A binder for the addiction module component from Hydrotalea faced a mixed chemical problem. The largely helical site set acidic side chains beside an arginine, a tyrosine and several leucines. Burying a charge costs water contacts that a partner must replace, whereas nonpolar groups need a close fit in shape.

Target sequence: MSLFTEETLILYLYQETEPKLTREIEAALEDDIFLQEKLKMLQRSIKQLERLKNQSKLPREESVKSILAYAKKHAKK

Starting nanobody (VHH): QVQLQESGGGLVQAGGSLRLSCAASERIDSIYAIGWFRQAPGREREFLAQIRKFFGPPYYAESVKDRTTISRDNAKNTVYLEMNNLNADDTGIYFCAAEVRASGDPTESFEYWGQGTQVTVSS

Here is the predicted structure of the unmutated complex.
Amino acid sequence: MSLFTEETLILYLYQETEPKLTREIEAALEDDIFLQEKLKMLQRSIKQLERLKNQSKLPREESVKSILAYAKKHAKK
Amino acid sequence: QVQLQESGGGLVQAGGSLRLSCAASERIDSIYAIGWFRQAPGREREFLAQIRKFFGPPYYAESVKDRTTISRDNAKNTVYLEMNNLNADDTGIYFCAAEVRASGDPTESFEYWGQGTQVTVSS
């Protein structure tokens, strides 16, 4: 079970988390291979959506929701 | 155990720039954070900048952020500090330091320190 929501991890990838939370995420990343893989999946999803250039016009909250929907639709087991 | 070696210190004229290097004995992509500090005579050690192995921009002390850049070159296993527009208050011993592993404690703990390199700013 992750201590962090996917929304929080997306904010981390956009450098929007408070420094204390950032340090907590990075400490967890040292040992939690499932968290590492989840972050990689979200990062790939962000990269693909940014290629579509539609993300530059979305409010931040809408961008987060779009990334999560894309990641869930394209997740692989 | 991490060993760190600073280089690039010396005499610099006021208004000039410094460019310091920190070479590490371990791969820098496996070290959580490498930072730069300095200590002027009679003063406490002062944080300047750090770069982390994870995603995100470097951290800078507010007093120097407008004229300071920290960067890394994983291939050369080296972290660099550049600082521009130097003045007499920048004189001191500059240290690089490493925090090998991140912890959830918000207090940063740099475990390994270089010997330091002297930077002297002349008028």
């Amino acid at each position: 079970m992750s201590l962090f929501t996917e929304e929080t991890l997306i904010l981390y990838l956009y450098q929007e988390t408070e420094p204390k939370l950032t340090r907590e995420i990075e400490a967890a990343l040292e040992d939690d291979i499932f968290l590492q893989e989840k972050l990689k999946m979200l990062q790939r999803s962000i990269k693909q959506l940014e290629r579509l250039k539609n993300q530059s016009k979305l409010p931040r909250e809408e961008s987060v929701k779009s990334i999560l929907a894309y990641a869930k639709k394209h997740a692989k087991k | 155990q991490v060993q760190l070696q600073e280089s690039g210190g010396g005499l610099v004229q006021a208004g000039g720039s410094l460019r310091l290097s920190c070479a590490a004995s371990e791969r820098i992509d496996s070290i959580y954070a490498i930072g730069w500090f300095r200590q002027a005579p009679g003063r406490e050690r002062e944080f300047l900048a750090q770069i982390r192995k994870f995603f995100g921009p470097p951290y800078y002390a507010e007093s120097v952020k407008d004229r300071t850049t920290i960067s890394r070159d994983n291939a050369k296993n080296t972290v660099y500090l550049e600082m521009n527009n130097l003045n007499a208050d920048d004189t001191g011993i500059y240290f690089c330091a490493a925090e090998v592993r991140a912890s959830g404690d918000p207090t940063e703990s740099f475990e390994y320190w270089g010997q330091g390199t002297q930077v002297t700013v002349s008028s």

Nothing here was measured; all structures and outcomes were computed. Residues are numbered sequentially along each chain, without an antibody numbering scheme, and belong to the nanobody unless assigned to the target. Each round edited the parent, meaning the best design so far.

## Round 1: Y32F

Y32F was predicted to lower affinity. In CDR1, Y32 had lain against target E26 and hydrogen-bonded to it. The variant could not be placed reliably on the target, but since phenylalanine lacks only the hydroxyl, that bond probably mattered.

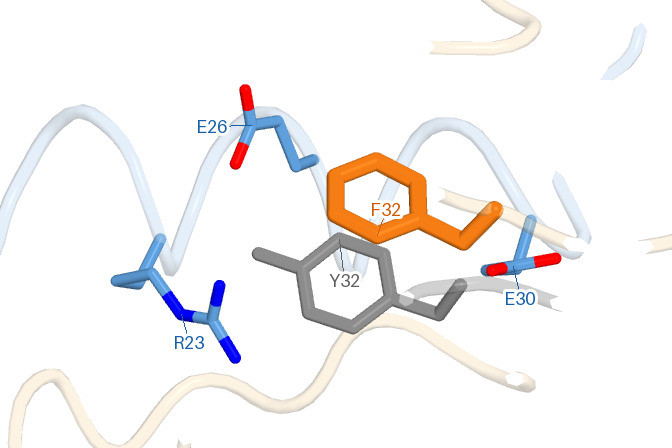
Y32F near target R23, E26 and E30, with the old side chain gray, the new one orange and target residues blue. Dashes in these pictures mark polar contacts in a single prediction; the discussion ignores those that don't recur across predictions.

## Round 2: K53R/A102P/D105S

K53R/A102P/D105S was modelled as a weaker binder than the parent. K53 in CDR2 had formed a salt bridge with target E30, while the CDR3 backbone bonded to target E30 at A102 and target R23 at D105. Proline could have disturbed that backbone, but with an uncertain pose, no single edit could be blamed.

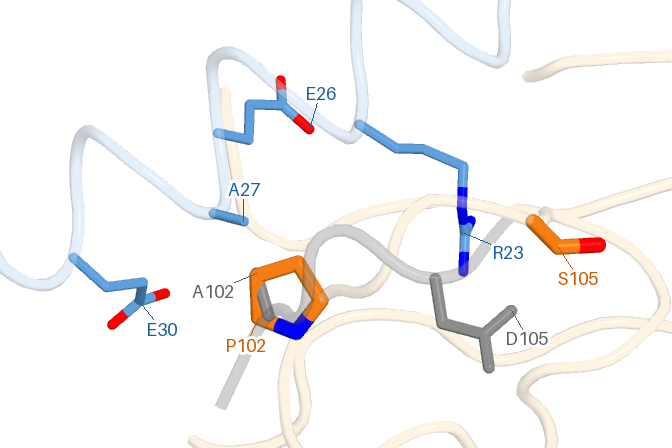
A102P and D105S near target R23, E26, A27 and E30.

## Round 3: G56E/S103P

G56E/S103P was expected to fall far behind the parent. G56 in CDR2 had grazed target Q15, and the S103 backbone had bonded to target R23. No dependable pose emerged. Replacing glycine and introducing proline both restrict a backbone, so either loop may have been distorted.

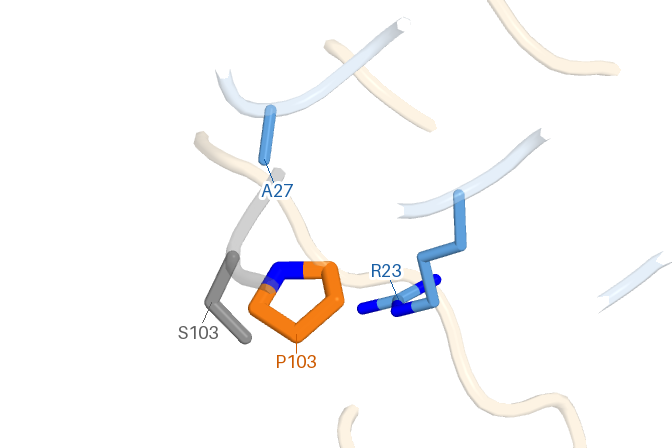
S103P overlaid on the parent's pose, near target R23 and A27.

## Round 4: G104I/P106E

G104I/P106E was predicted to preserve affinity. Isoleucine turned a glancing CDR3 contact with target E24 into packing, while E106 lost proline's faint contact with target K20 and R23. These changes may have been minor or may have cancelled, and the parent was retained.

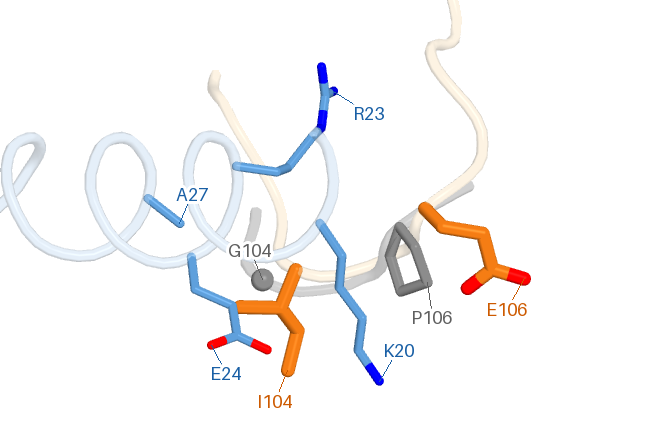
G104I and P106E near target K20, R23, E24 and A27.

## Round 5: F54Y/Y59E/E108D

F54Y/Y59E/E108D was modelled as binding about as well as the parent. Y54 kept phenylalanine's packing on target E26, L29 and E30 and added a hydrogen bond to the last. E59 and D108 formed salt bridges with target R23, though R52 now lay near that like charge. The new polar bonds perhaps only repaid the cost of shedding water, and the edits were dropped.

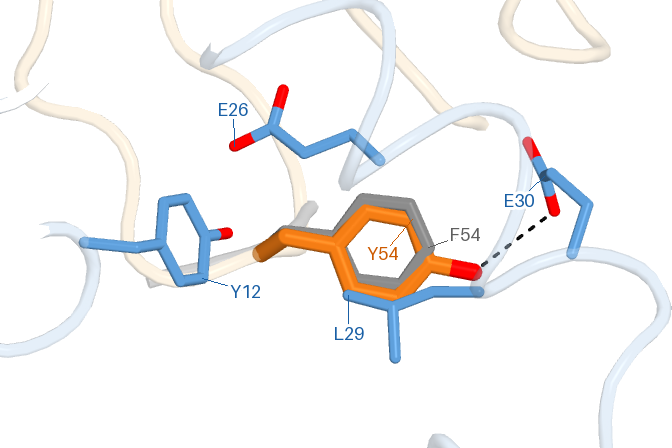
F54Y near target Y12, E26, L29 and E30.

## Round 6: Y32R/F55Y/E108W

Y32R/F55Y/E108W was expected to trail the parent badly. It removed the tyrosine bonded to target E26, added a hydroxyl to the CDR2 ring lying on target L13 and Q15, and put a bulky indole where glutamate had met target R23. The pose was unreliable, although round 1 made the loss of Y32 a suspect.

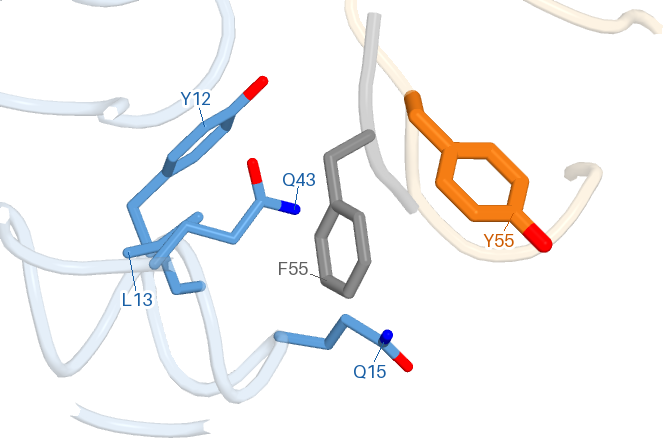
F55Y overlaid on the parent's pose, near target Y12, L13, Q15 and Q43.

## Round 7: E108S

E108S was predicted to leave affinity essentially unchanged. E108 in CDR3 had rested on target R23, whereas the shorter serine made no lasting contact. The glutamate therefore seemed dispensable, though the parent stayed.

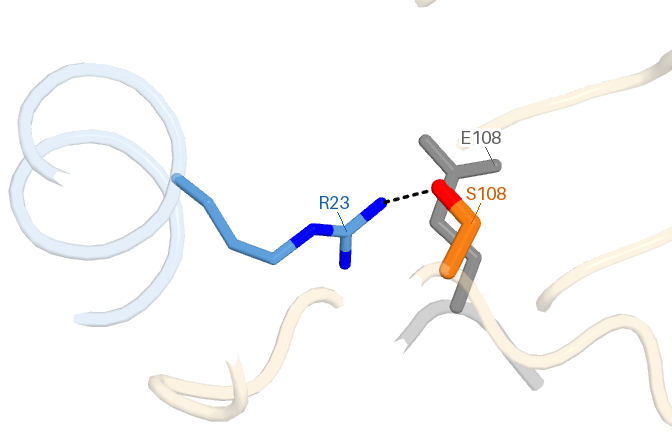
E108S near target R23.

## Round 8: R101Y

R101Y gave a weaker predicted binder. R101 in CDR3 had packed on target E30 and formed a salt bridge with target D31. The variant's placement was uncertain, but a neutral ring was presumably a poor substitute for a flexible cation beside these acids.

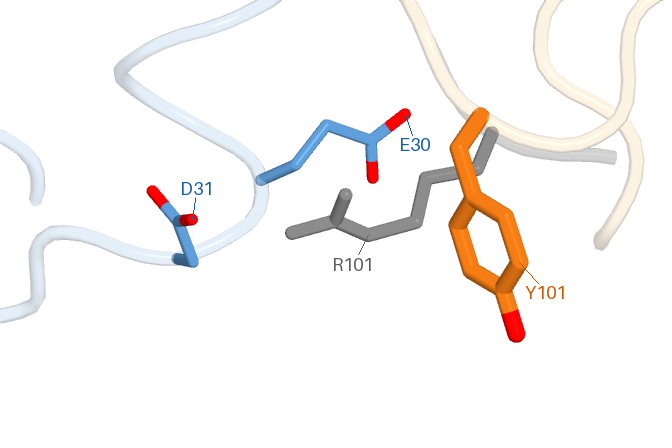
R101Y near target E30 and D31.

## Round 9: Y59M/S103N

Y59M/S103N was expected to finish level with the parent. M59 in CDR2 lost a marginal contact with target T22. Position 103 lost its backbone bond to target R23, but T107 gained one, suggesting that CDR3 could hold this arginine in different ways. Neither edit was kept.

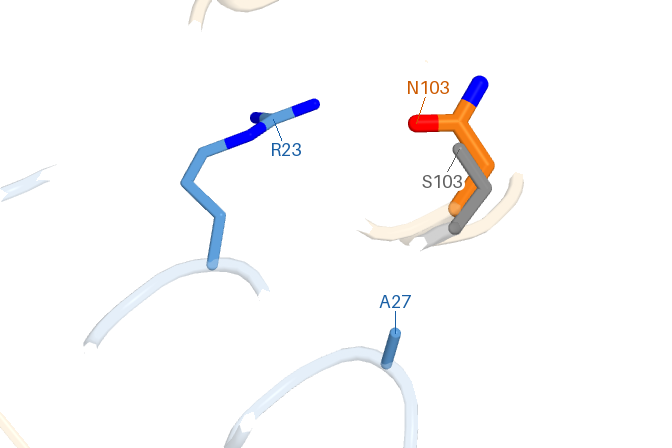
S103N near target R23 and A27.

## Round 10: P57F

P57F was predicted to enhance affinity and became the parent. Proline in CDR2 had packed only on target Q15, whereas phenylalanine also reached target Y12 and L13. The larger ring probably helped by burying the nonpolar surface of these helical residues.

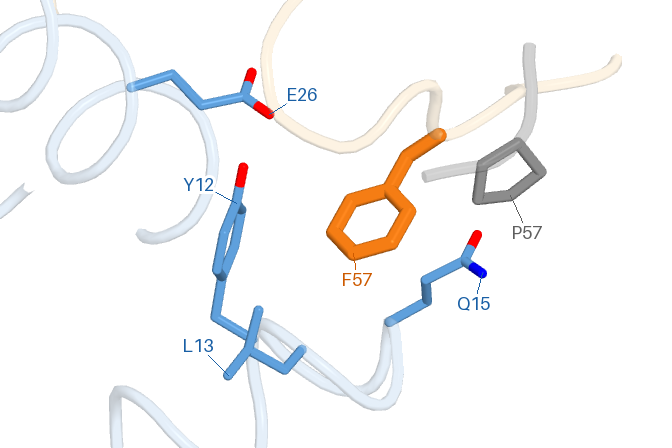
P57F near target Y12, L13, Q15 and E26.

## Round 11: S103T/G104S/E108P

S103T/G104S/E108P was modelled as a stronger binder, and all three edits were carried forward. In the P57F parent, S103 only brushed target R23; T103 recovered the backbone bond. S104 and P108 made slight contact with target A27 and R23, respectively. Together the edits may have steadied CDR3, since each restricts the backbone more than the residue it replaced.

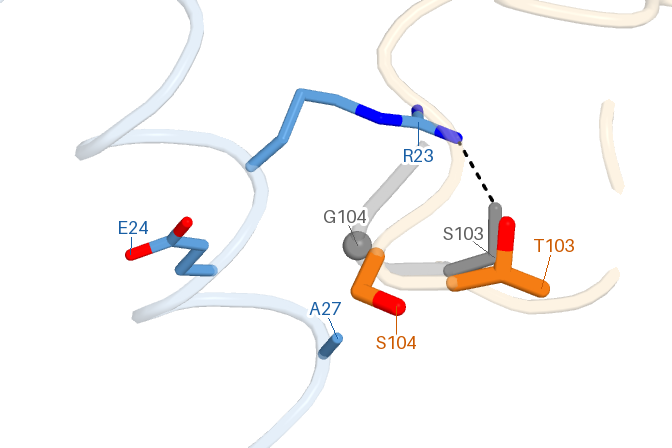
S103T and G104S near target R23, E24 and A27.

## Round 12: A102N

A102N was expected to come out behind the parent. Alanine had fitted against target E26 and E30, bonding to the latter through its backbone. Asparagine instead hydrogen-bonded to target R23 and packed on target A27, while R101 lost its hold on target E30 and D31, and T103 its backbone bond. The larger, polar side chain apparently pulled CDR3 out of position.

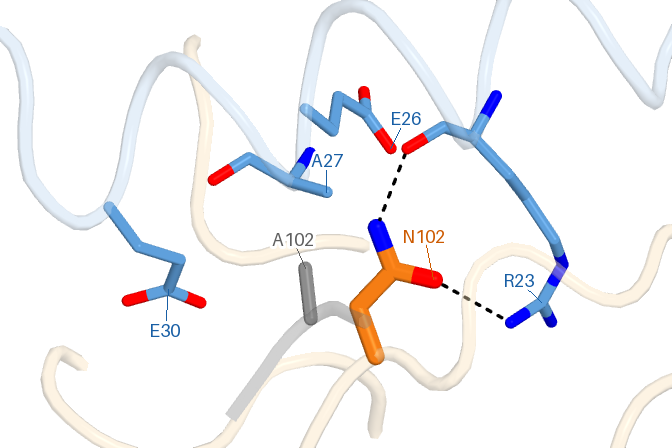
A102N near target R23, E26, A27 and E30.

## Round 13: P58T/T103Q

P58T/T103Q raised predicted affinity and became the parent. T58 in CDR2 skimmed target Q15 as proline had, and Q103 kept the backbone bond to target R23. R52 lost its packing on target E26 and approached the like-charged target R23, while D105 lost its backbone bond. These contacts did not explain the gain.

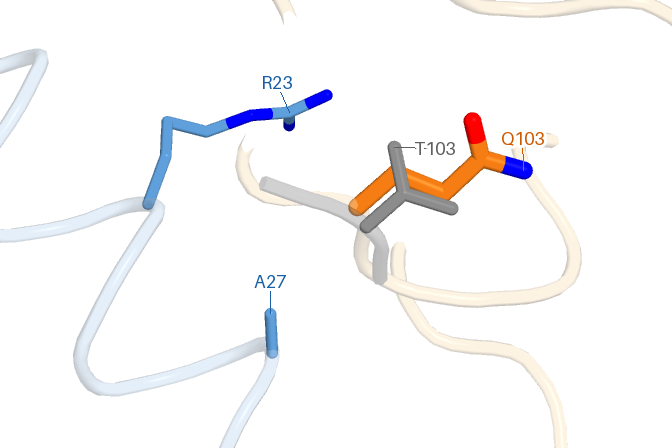
T103Q near target R23 and A27.

## Round 14: F54E/F55L/S104K

F54E/F55L/S104K was modelled as a much weaker binder. F54 had covered target E26, L29 and E30, but glutamate kept only the leucine contact. F55, by now packed on target Y12, L13, L39 and Q43, gave way to a leucine that reached only the glutamine. K104 packed on target E24 as serine had. Lost aromatic packing and an acid placed among acids were the likely costs.

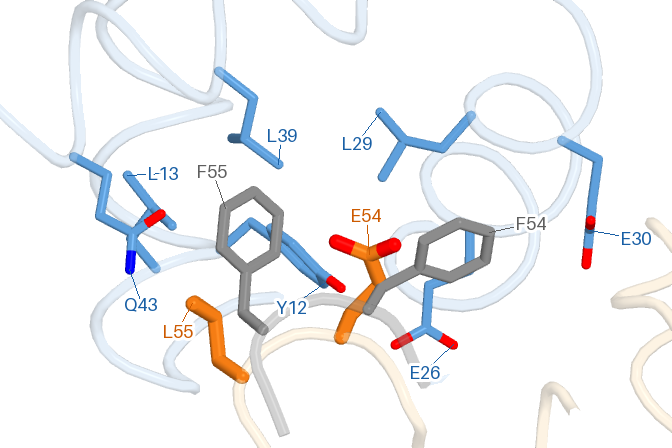
F54E and F55L near target Y12, L13, E26, L29, E30, L39 and Q43.

## Round 15: Y32F/R52A/F57Y

Y32F/R52A/F57Y was expected to place far below the parent. F32 and A52 still touched target E26 but could offer neither the hydrogen bond nor the salt bridge of their predecessors. Y57 bonded to the backbone of target Q15 but left target L13. Depriving target E26 of its polar partners plausibly outweighed the new contacts.

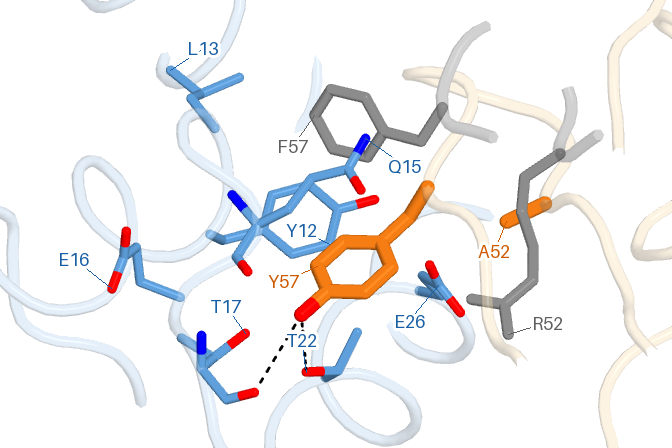
R52A and F57Y near target Y12, L13, Q15, E16, T17, T22 and E26.

## Round 16: Q103S

Q103S was predicted to be neutral for affinity. Serine only grazed target R23 and A27, giving up the backbone bond to the arginine. Neither that bond nor the glutamine side chain appeared essential, although Q103 remained in the parent.

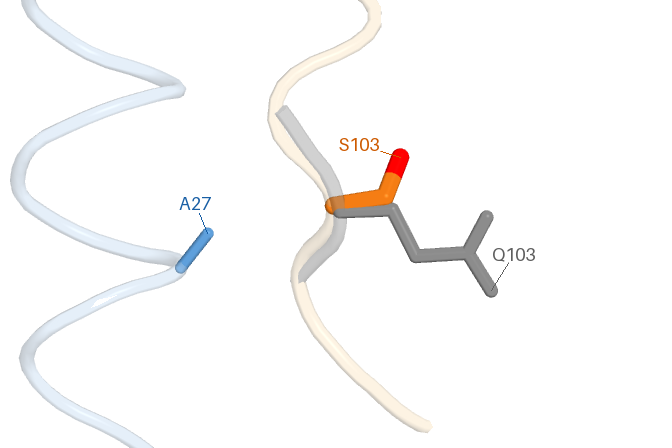
Q103S near target A27.

## Round 17: F55Y/F57D/R101V

F55Y/F57D/R101V gave a far weaker predicted binder. Y55 retained the parent's packing. D57 hydrogen-bonded to target Q15 but abandoned target Y12 and L13 and brought negative charge near target E26, while V101 lost the salt bridges to target E30 and D31. The damage probably came from these latter edits, which could not be separated.

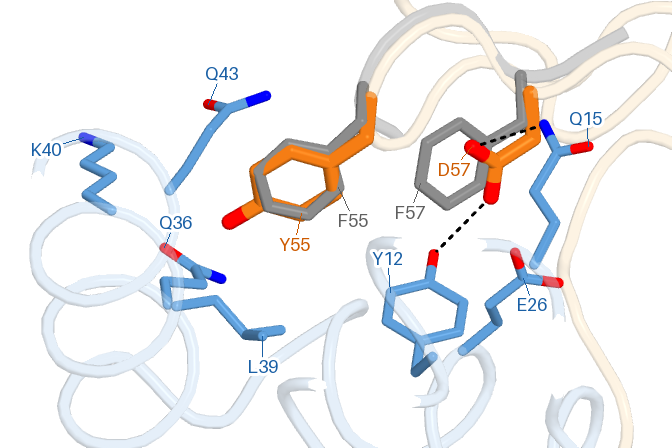
F55Y and F57D near target Y12, Q15, E26, Q36, L39, K40 and Q43.

## Round 18: R52S/A102Y/S104Y

R52S/A102Y/S104Y was expected to lag far behind the parent. It removed the salt bridge to target E26 and put large rings where small CDR3 residues had met target E24, E26 and E30. Lost charge pairing and crowding were both possible causes, but the pose was too uncertain to tell.

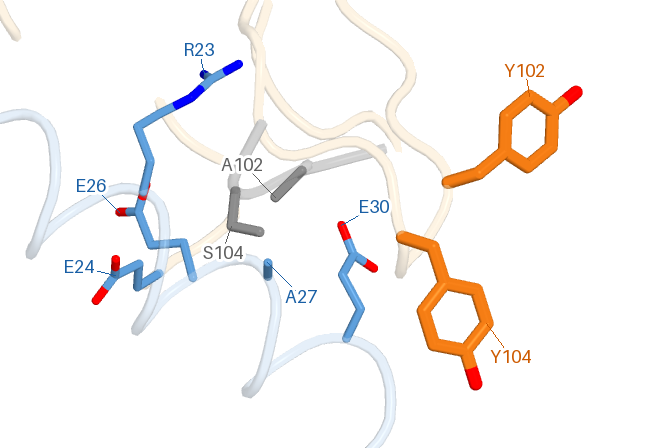
A102Y and S104Y overlaid on the parent's pose, near target R23, E24, E26, A27 and E30.

## Round 19: F57R/Q103S/S104G

F57R/Q103S/S104G was predicted to reduce affinity. R57 gained a salt bridge with target E26 and a bond to the backbone of target Y12, but lost target L13. S103 gave up its backbone bond, and G104 no longer packed on target E24. Since Q103S alone had been neutral, the lost ring or the more flexible glycine seemed the likelier cause.

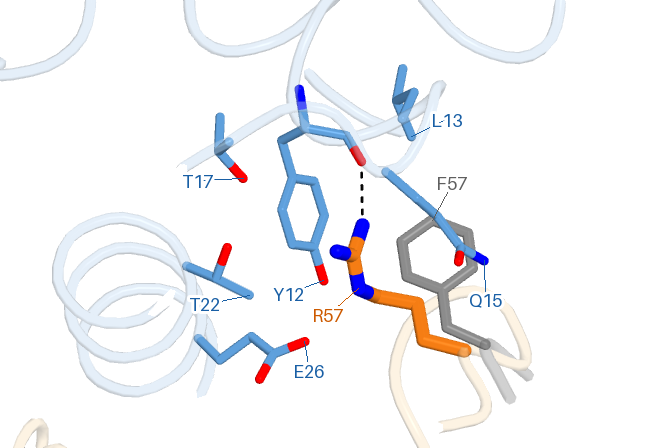
F57R near target Y12, L13, Q15, T17, T22 and E26.

## What the target favored

The best design was the parent from round 13, which differed from the start by P57F/P58T/S103Q/G104S/E108P. It was predicted to bind far better than the starting nanobody, with a confidently modelled interface.

Final sequence: QVQLQESGGGLVQAGGSLRLSCAASERIDSIYAIGWFRQAPGREREFLAQIRKFFGFTYYAESVKDRTTISRDNAKNTVYLEMNNLNADDTGIYFCAAEVRAQSDPTPSFEYWGQGTQVTVSS

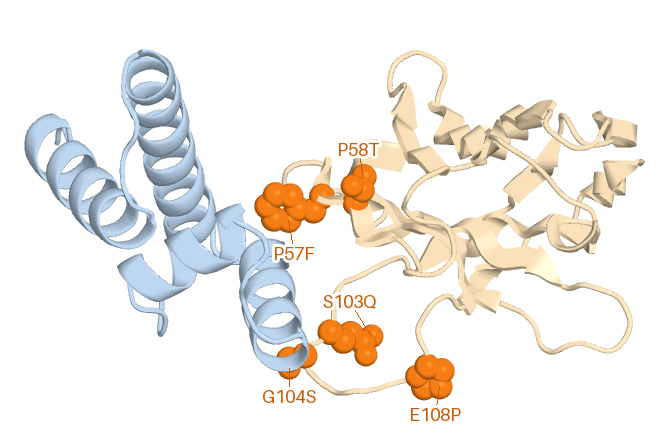
The final complex, with the target pale blue, the binder pale orange and side chains that differ from the start as orange spheres.

The predictions favored aromatic rings in CDR2: F54 over target E26, L29 and E30, F55 against target Y12, L13, L39 and Q43, and F57 on target Y12, L13 and Q15. Of these, only F57 was supported by an isolated edit. They also favored donors and cations for the acids, with Y32 and R52 at target E26, K53 at target E30, and R101 at target E30 and D31. A small residue suited position 102, whose backbone bonded to target E30. E99 paired with target R23 but was never varied, while positions 59, 103 and 108 tolerated several side chains.

The models argued against removing the Y32 hydroxyl or the R101 charge, and against enlarging A102. Less certainly, because edits came in groups, they disfavored losing R52, placing acids at 54 or 57, and putting proline at 102 or 103. Extra polar bonds brought no predicted benefit when they came at the expense of existing packing and charge pairs.